Designing a minibinder for an S24/S26 family peptidase

The target is an S24/S26 family peptidase from Terasakiella sp., possibly a single domain of it. Its site poses a mixed chemical problem: a partner must cover nonpolar side chains, accommodate the lysines among them, and satisfy the backbone hydrogen-bonding groups of an exposed strand.

Target sequence: MFGLHILKIKGQSMVPTLHCGDFVLIKVAAAHRFYEVRDIVIIKRLGEAMMIKRIACRNSDGSYKLAGDNVDSIPKVDIGNVQQQQIVAKALIKLTPTGLCFL

Starting binder, 81 residues: QKKEDLEEIEKYMERMMKFIEKYAKKKQKKKKKKGSSFFGSSDEDSDELEELIKDLMAFYKGFKNNEDFRKEQFYLIEILQ

Co-folded model of the target and the binder:
Amino acid sequence: MFGLHILKIKGQSMVPTLHCGDFVLIKVAAAHRFYEVRDIVIIKRLGEAMMIKRIACRNSDGSYKLAGDNVDSIPKVDIGNVQQQQIVAKALIKLTPTGLCFL
Amino acid sequence: QKKEDLEEIEKYMERMMKFIEKYAKKKQKKKKKKGSSFFGSSDEDSDELEELIKDLMAFYKGFKNNEDFRKEQFYLIEILQ
């Protein structure tokens, strides 16, 4: 329709930016769109549940390194690089009791 | 769980619309005072924000007026850490 969807966050990897139970408005990824450092994206890799992470850097080959915002999350496990086609959406807005928060 | 989530989303969408209306009024007043001025370092950021607001207003109108649209826009997704 508009490529917009509402997701409910589960897990702790984006604390304090996003908490478990938060509702987030996301936009489905467009082909050929490049994402910027600090963008929050939703990722789907083969055999894995969807993840939400922040872009930490863009590699020279066009892939991205990702990180969760939570300093207490498990950074010891290398999430690896993701390819642009594995990014399925960008998070735009957190819905809040007072309105919204731009991400 | 999905039914409760839909009720919460309806409440938050109403609050979001109120915020968007306030934001649009403030931006309109700023344009009157200064004309077309930049907010930051690039026009891309301003154009993206205006496009997002336009999309959000259309999304809310669909969400408010169409029960099937409202149900289709919601997924419960487990996010791995």

The binder lays two helices over the nonpolar surface, while a strand near its C-terminus pairs with the target strand running from Ile6 to Lys10. Every edit is made in the binder, on the current lead, which is the best design so far. All structures and binding effects here, however plausible, are computed rather than measured.

1. M16L alters a first-helix methionine that rests on target Leu100. The variant is predicted to bind about as strongly as the starting design, which remains the current lead. Leu16 touches the same residue, suggesting that either nonpolar side chain can cover it.

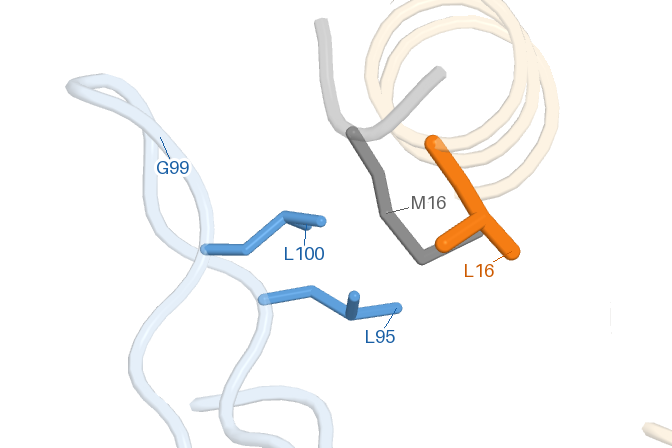
M16L near target Leu95, Gly99 and Leu100, with the old side chain gray, the new one orange and target residues blue. Dashes in these pictures mark polar contacts in a single prediction; the text counts only contacts that most of the models share.

2. F63W+Q73H+I79D changes Phe63, which has no steady target contact; Gln73, whose backbone bonds to target Ile6; and Ile79, which lies against target Lys10 and Ile52. The prediction places this design above the current lead, and all three edits are carried forward. Trp63 reaches target Ile6, and His73 adds packing on His5. Asp79 forms a salt bridge with target Lys53 and hydrogen bonds to Ser13 and the backbones of Lys10 and Ile52. A carboxylate suits this polar spot, but no edit can be credited alone.

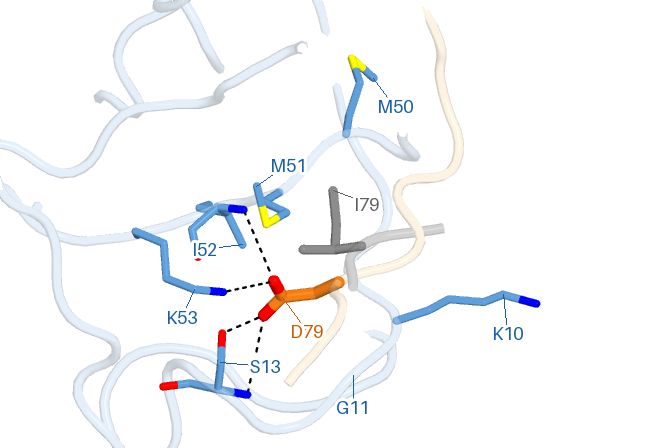
I79D beside target Lys10, Ser13, Ile52 and Lys53.

3. D79L replaces the aspartate bonded to target Lys10, Ser13, Ile52 and Lys53. Predicted affinity is similar to that of the current lead, which is retained. Leu79 gives up those bonds and settles against target Met50, Met51 and Ile52. Nonpolar burial probably makes up for the lost polar interactions.

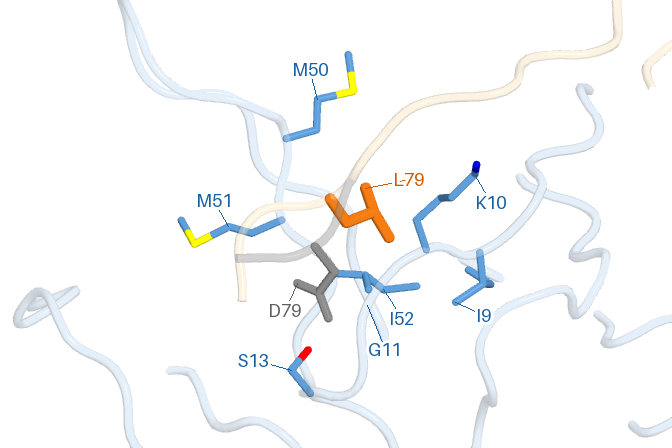
D79L among target Lys10, Ser13, Met50, Met51 and Ile52.

4. Y12M+F59Q+Q81F changes Tyr12, which covers target Phe23 and Leu95 through Pro97; Phe59, which covers target Leu4 through Ile6 and Leu25; and Gln81, which grazes the region around target Ser13. After these edits, computed affinity is lower. The complex has no reliably modelled arrangement, so new contacts cannot be described. Removing an aromatic ring from each of two helices is a plausible cause, though untested separately.

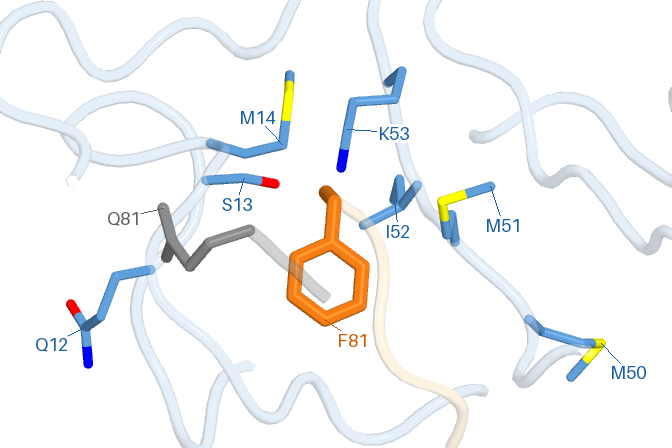
Q81F near target Gln12, Ser13 and Lys53, with the variant laid onto the earlier design's pose.

5. F59Y adds a hydroxyl to the ring seated on target Leu4, His5, Ile6 and Leu25. The edit is expected to lower affinity. Tyr59 keeps its aliphatic neighbours but loses target His5, and binder Ile77 loses a backbone bond to target Lys10. The hydroxyl may be poorly accommodated on this largely nonpolar patch.

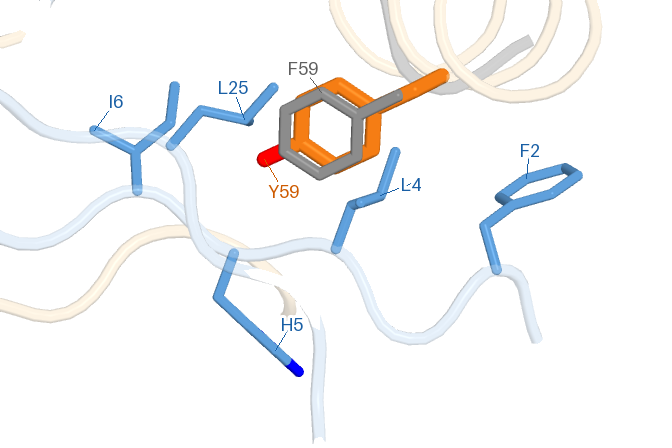
F59Y against target Leu4, His5, Ile6 and Leu25.

6. H73Y replaces the histidine that leans on target His5 and bonds through its backbone to Ile6. If it is introduced, binding is predicted to weaken. Tyr73 preserves both interactions, so its own contacts do not explain the result, although some packing elsewhere is lost.

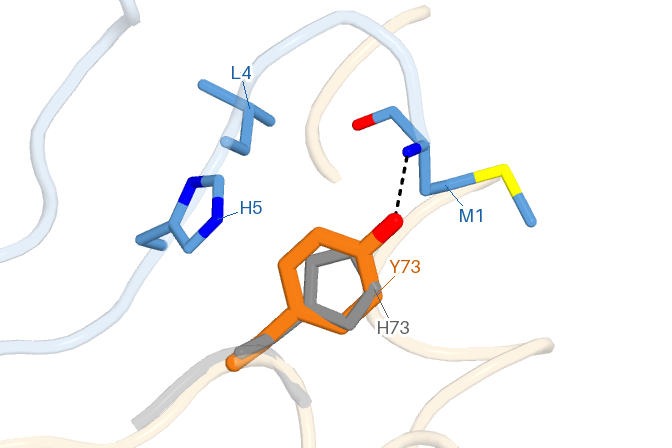
H73Y beside target Met1, Leu4 and His5.

7. I77L alters a strand residue that touches target Leu7, Ile9, Ile42, Met50 and Met51, with backbone bonds to Lys8 and Lys10. Modelled binding is stronger than in the current lead, and the edit is kept. Leu77 preserves the strand pairing and exchanges target Ile9 and Met51 for Ile52. Branching one carbon farther from the backbone probably fits this hydrophobic pocket better.

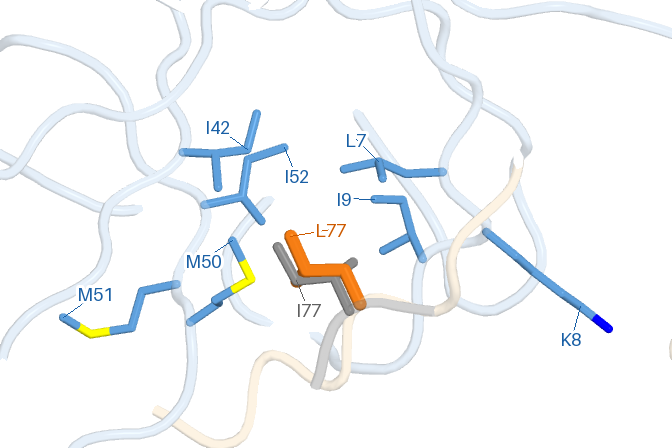
I77L among target Leu7, Ile9, Ile42, Met50, Met51 and Ile52.

8. L77Y substitutes the leucine now lodged among target Leu7, Ile42, Met50 and Ile52. The prediction puts this design below the current lead. Tyr77 touches target Leu7, Met50 and Met51, but loses Ile42, Ile52 and the backbone bonds to Lys8 and Lys10. The ring seems too bulky to enter the pocket while the strands stay paired.

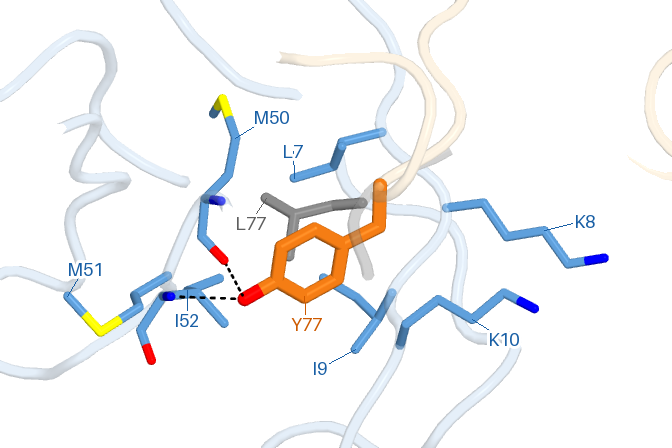
L77Y near target Leu7, Lys8, Lys10, Met50 and Ile52.

9. D79H replaces the aspartate that bonds to target Lys10 and Ser13, touches Ile52 and pairs with Lys53. Predicted affinity is far lower than the current lead's. His79 merely rests on target Lys10, and binder Leu77 loses its backbone bond to that residue. Histidine apparently supplies neither aspartate's polar bonds nor leucine's compensating burial.

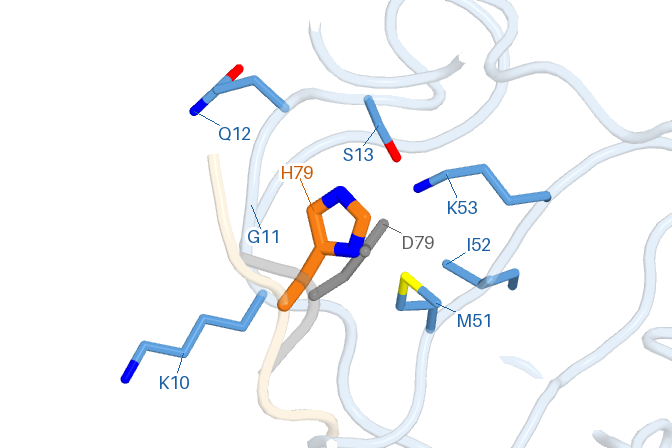
D79H near target Lys10, Ser13, Ile52 and Lys53.

10. E8R+M13L+F59E changes Glu8, on target Phe23; Met13, on target Ile6; and Phe59, on the patch from target Leu4 to Leu25. After these edits, computed affinity is much lower. Leu13 keeps its contact, but Arg8 brings positive charge close to target Lys8, and Glu59 retains only Leu4. Repulsion and a carboxylate on a nonpolar surface may both contribute.

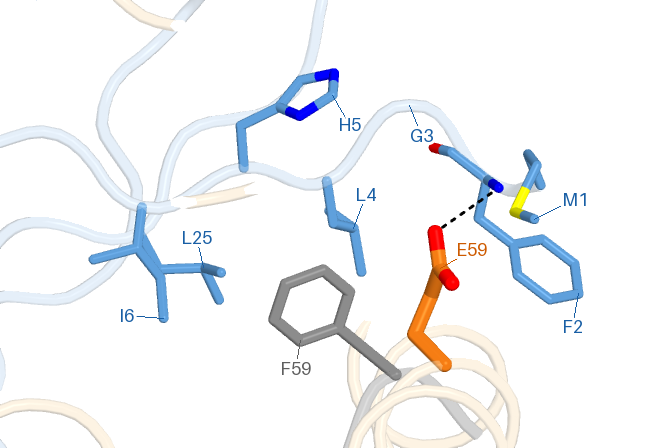
F59E near target Leu4, His5, Ile6 and Leu25.

11. Y75I replaces a strand tyrosine that lies over target His5 and Leu7, with backbone bonds to Ile6 and Lys8. The edit is expected to reduce affinity. Ile75 retains all these partners, leaving the cause uncertain. The broader ring may cover them better or steady the strand, since binder Leu77 and Asp79 both lose some packing.

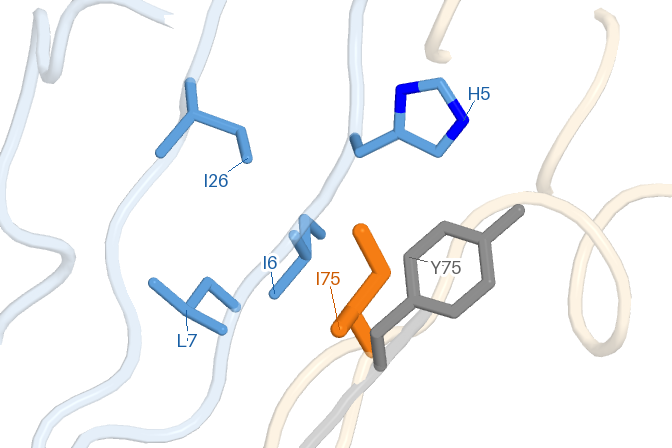
Y75I over target His5, Ile6 and Leu7.

12. R15I replaces a first-helix arginine that touches target Pro97 and hydrogen bonds to its backbone. With this edit, binding is predicted to improve, and the design becomes the current lead. Ile15 spreads over target Pro97, Gly99 and Leu100, while binder Phe19 reaches target Phe102 and binder Glu51 pairs with target Lys27. Covering this nonpolar turn is probably worth more than an exposed hydrogen bond.

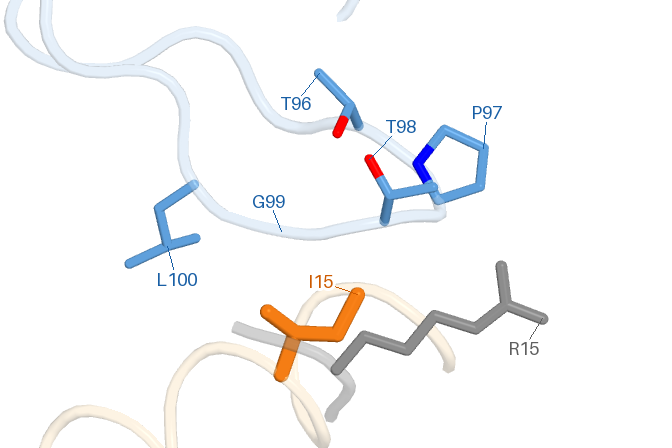
R15I against target Pro97, Gly99 and Leu100.

13. F19E+H73N+D79E changes Phe19, on target Leu100 and Phe102; His73, on target His5; and Asp79, which pairs with target Lys53. Modelled binding is far weaker than in the current lead. Glu19 bonds to the backbone of target Leu100 but leaves Phe102, Asn73 hydrogen bonds to His5, and Glu79 loses the salt bridge. The new hydrogen bonds apparently cannot repay the losses, whose individual costs are unknown.

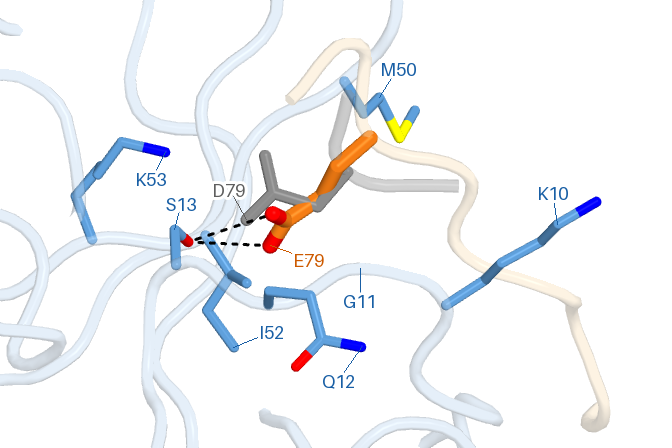
D79E near target Lys10, Gly11, Ser13, Ile52 and Lys53.

14. Q81N shortens the terminal residue, which only brushes target Ser13 and Lys53. The prediction puts this design about level with the current lead, and the edit is not kept. Asn81 touches target Met51, but a contact at the chain's end probably adds little.

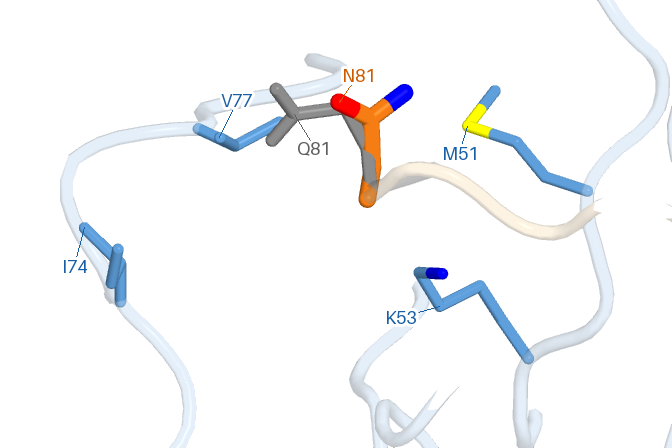
Q81N near target Met51 and Lys53.

15. E48D+D55E+F59T changes Glu48, which has no steady target contact; Asp55, which touches target Leu4 and pairs with Lys27; and Phe59, now on target Leu4 and Ile6. Predicted affinity is lower than the current lead's. Asp48 stays clear of the target and Glu55 keeps the salt bridge, while Thr59 trades the ring's packing for a hydrogen bond to the backbone of target Leu4. That trade is the likeliest cause, though it is not isolated.

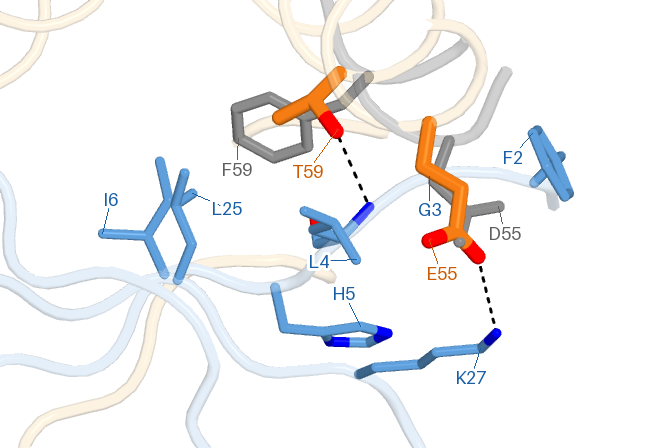
D55E+F59T near target Leu4, Ile6 and Lys27.

16. Q1D+D5Q+F74L changes Gln1, which grazes target Lys8; Asp5, which pairs with that lysine and touches target Phe23; and Phe74, on target Ile6, Lys8 and Phe23. After these edits, computed affinity falls sharply. Asp1 finds no steady partner, Gln5 lacks the salt bridge, and Leu74 reaches only target Ile6. Losing both charge pairing and aromatic cover around target Lys8 may account for the drop.

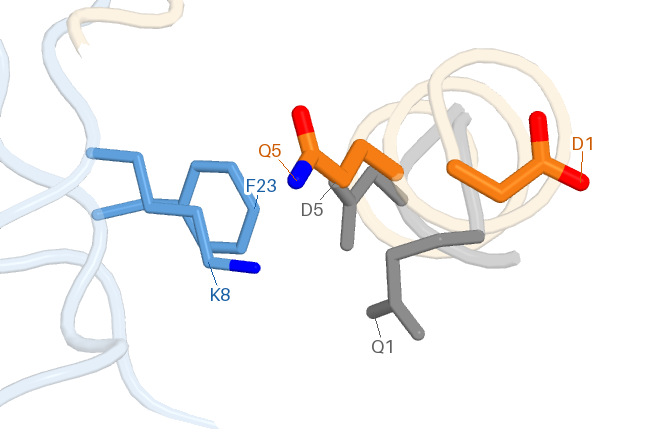
Q1D+D5Q near target Lys8 and Phe23.

17. D5E+Y75D+D79Y changes Asp5, paired with target Lys8; Tyr75, over target His5 and Leu7; and Asp79, bonded to target Lys10, Ser13 and Lys53. The combination is expected to lower affinity greatly. Glu5 preserves its salt bridge, but Asp75 keeps only the backbone bond to target Ile6, and Tyr79 hardly meets the target. The two strand edits probably loosen the pairing together.

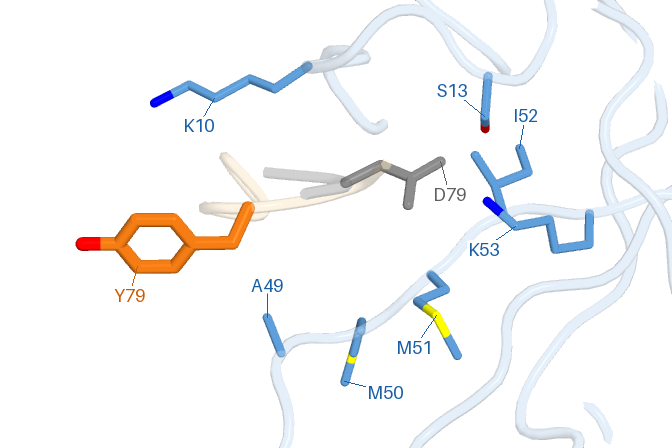
D79Y near target Lys10, Ser13, Met50 and Lys53.

The best design overall is design 12, which carries R15I+F63W+Q73H+I77L+I79D and is predicted to bind far better than the start, with a confidently modelled interface.

Final sequence: QKKEDLEEIEKYMEIMMKFIEKYAKKKQKKKKKKGSSFFGSSDEDSDELEELIKDLMAFYKGWKNNEDFRKEHFYLLEDLQ

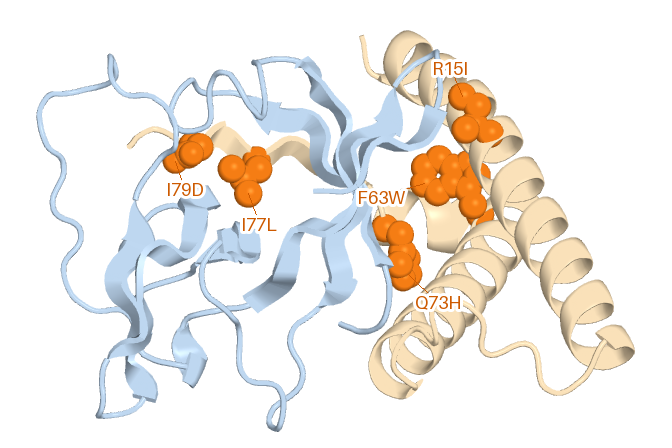
The final complex, with the target pale blue, the binder pale orange and side chains that differ from the start as orange spheres.

The predictions favor a binder that stays paired with the target strand from Ile6 to Lys10. Along this pairing, binder position 73 prefers histidine to tyrosine, 75 prefers tyrosine to isoleucine, and 77 does best with leucine in the pocket by target Leu7 and Ile42. Position 79 accepts either aspartate, for target Ser13 and Lys53, or leucine, for the neighbouring nonpolar surface.

On the helices, they favor isoleucine at 15 against the target's Pro97 turn and phenylalanine at 59 over target Leu4 and Ile6. Aromatic rings at binder positions 12, 19 and 74 and an acid at 5, facing target Lys8, look worth keeping, although that evidence comes from combined edits. Positions 16 and 81 tolerate the conservative changes tried, and Trp63 makes no steady contact in the final complex. The predictions argue against polar groups at 59, bulky rings at 77 or 79 and, less certainly, positive charge near target Lys8.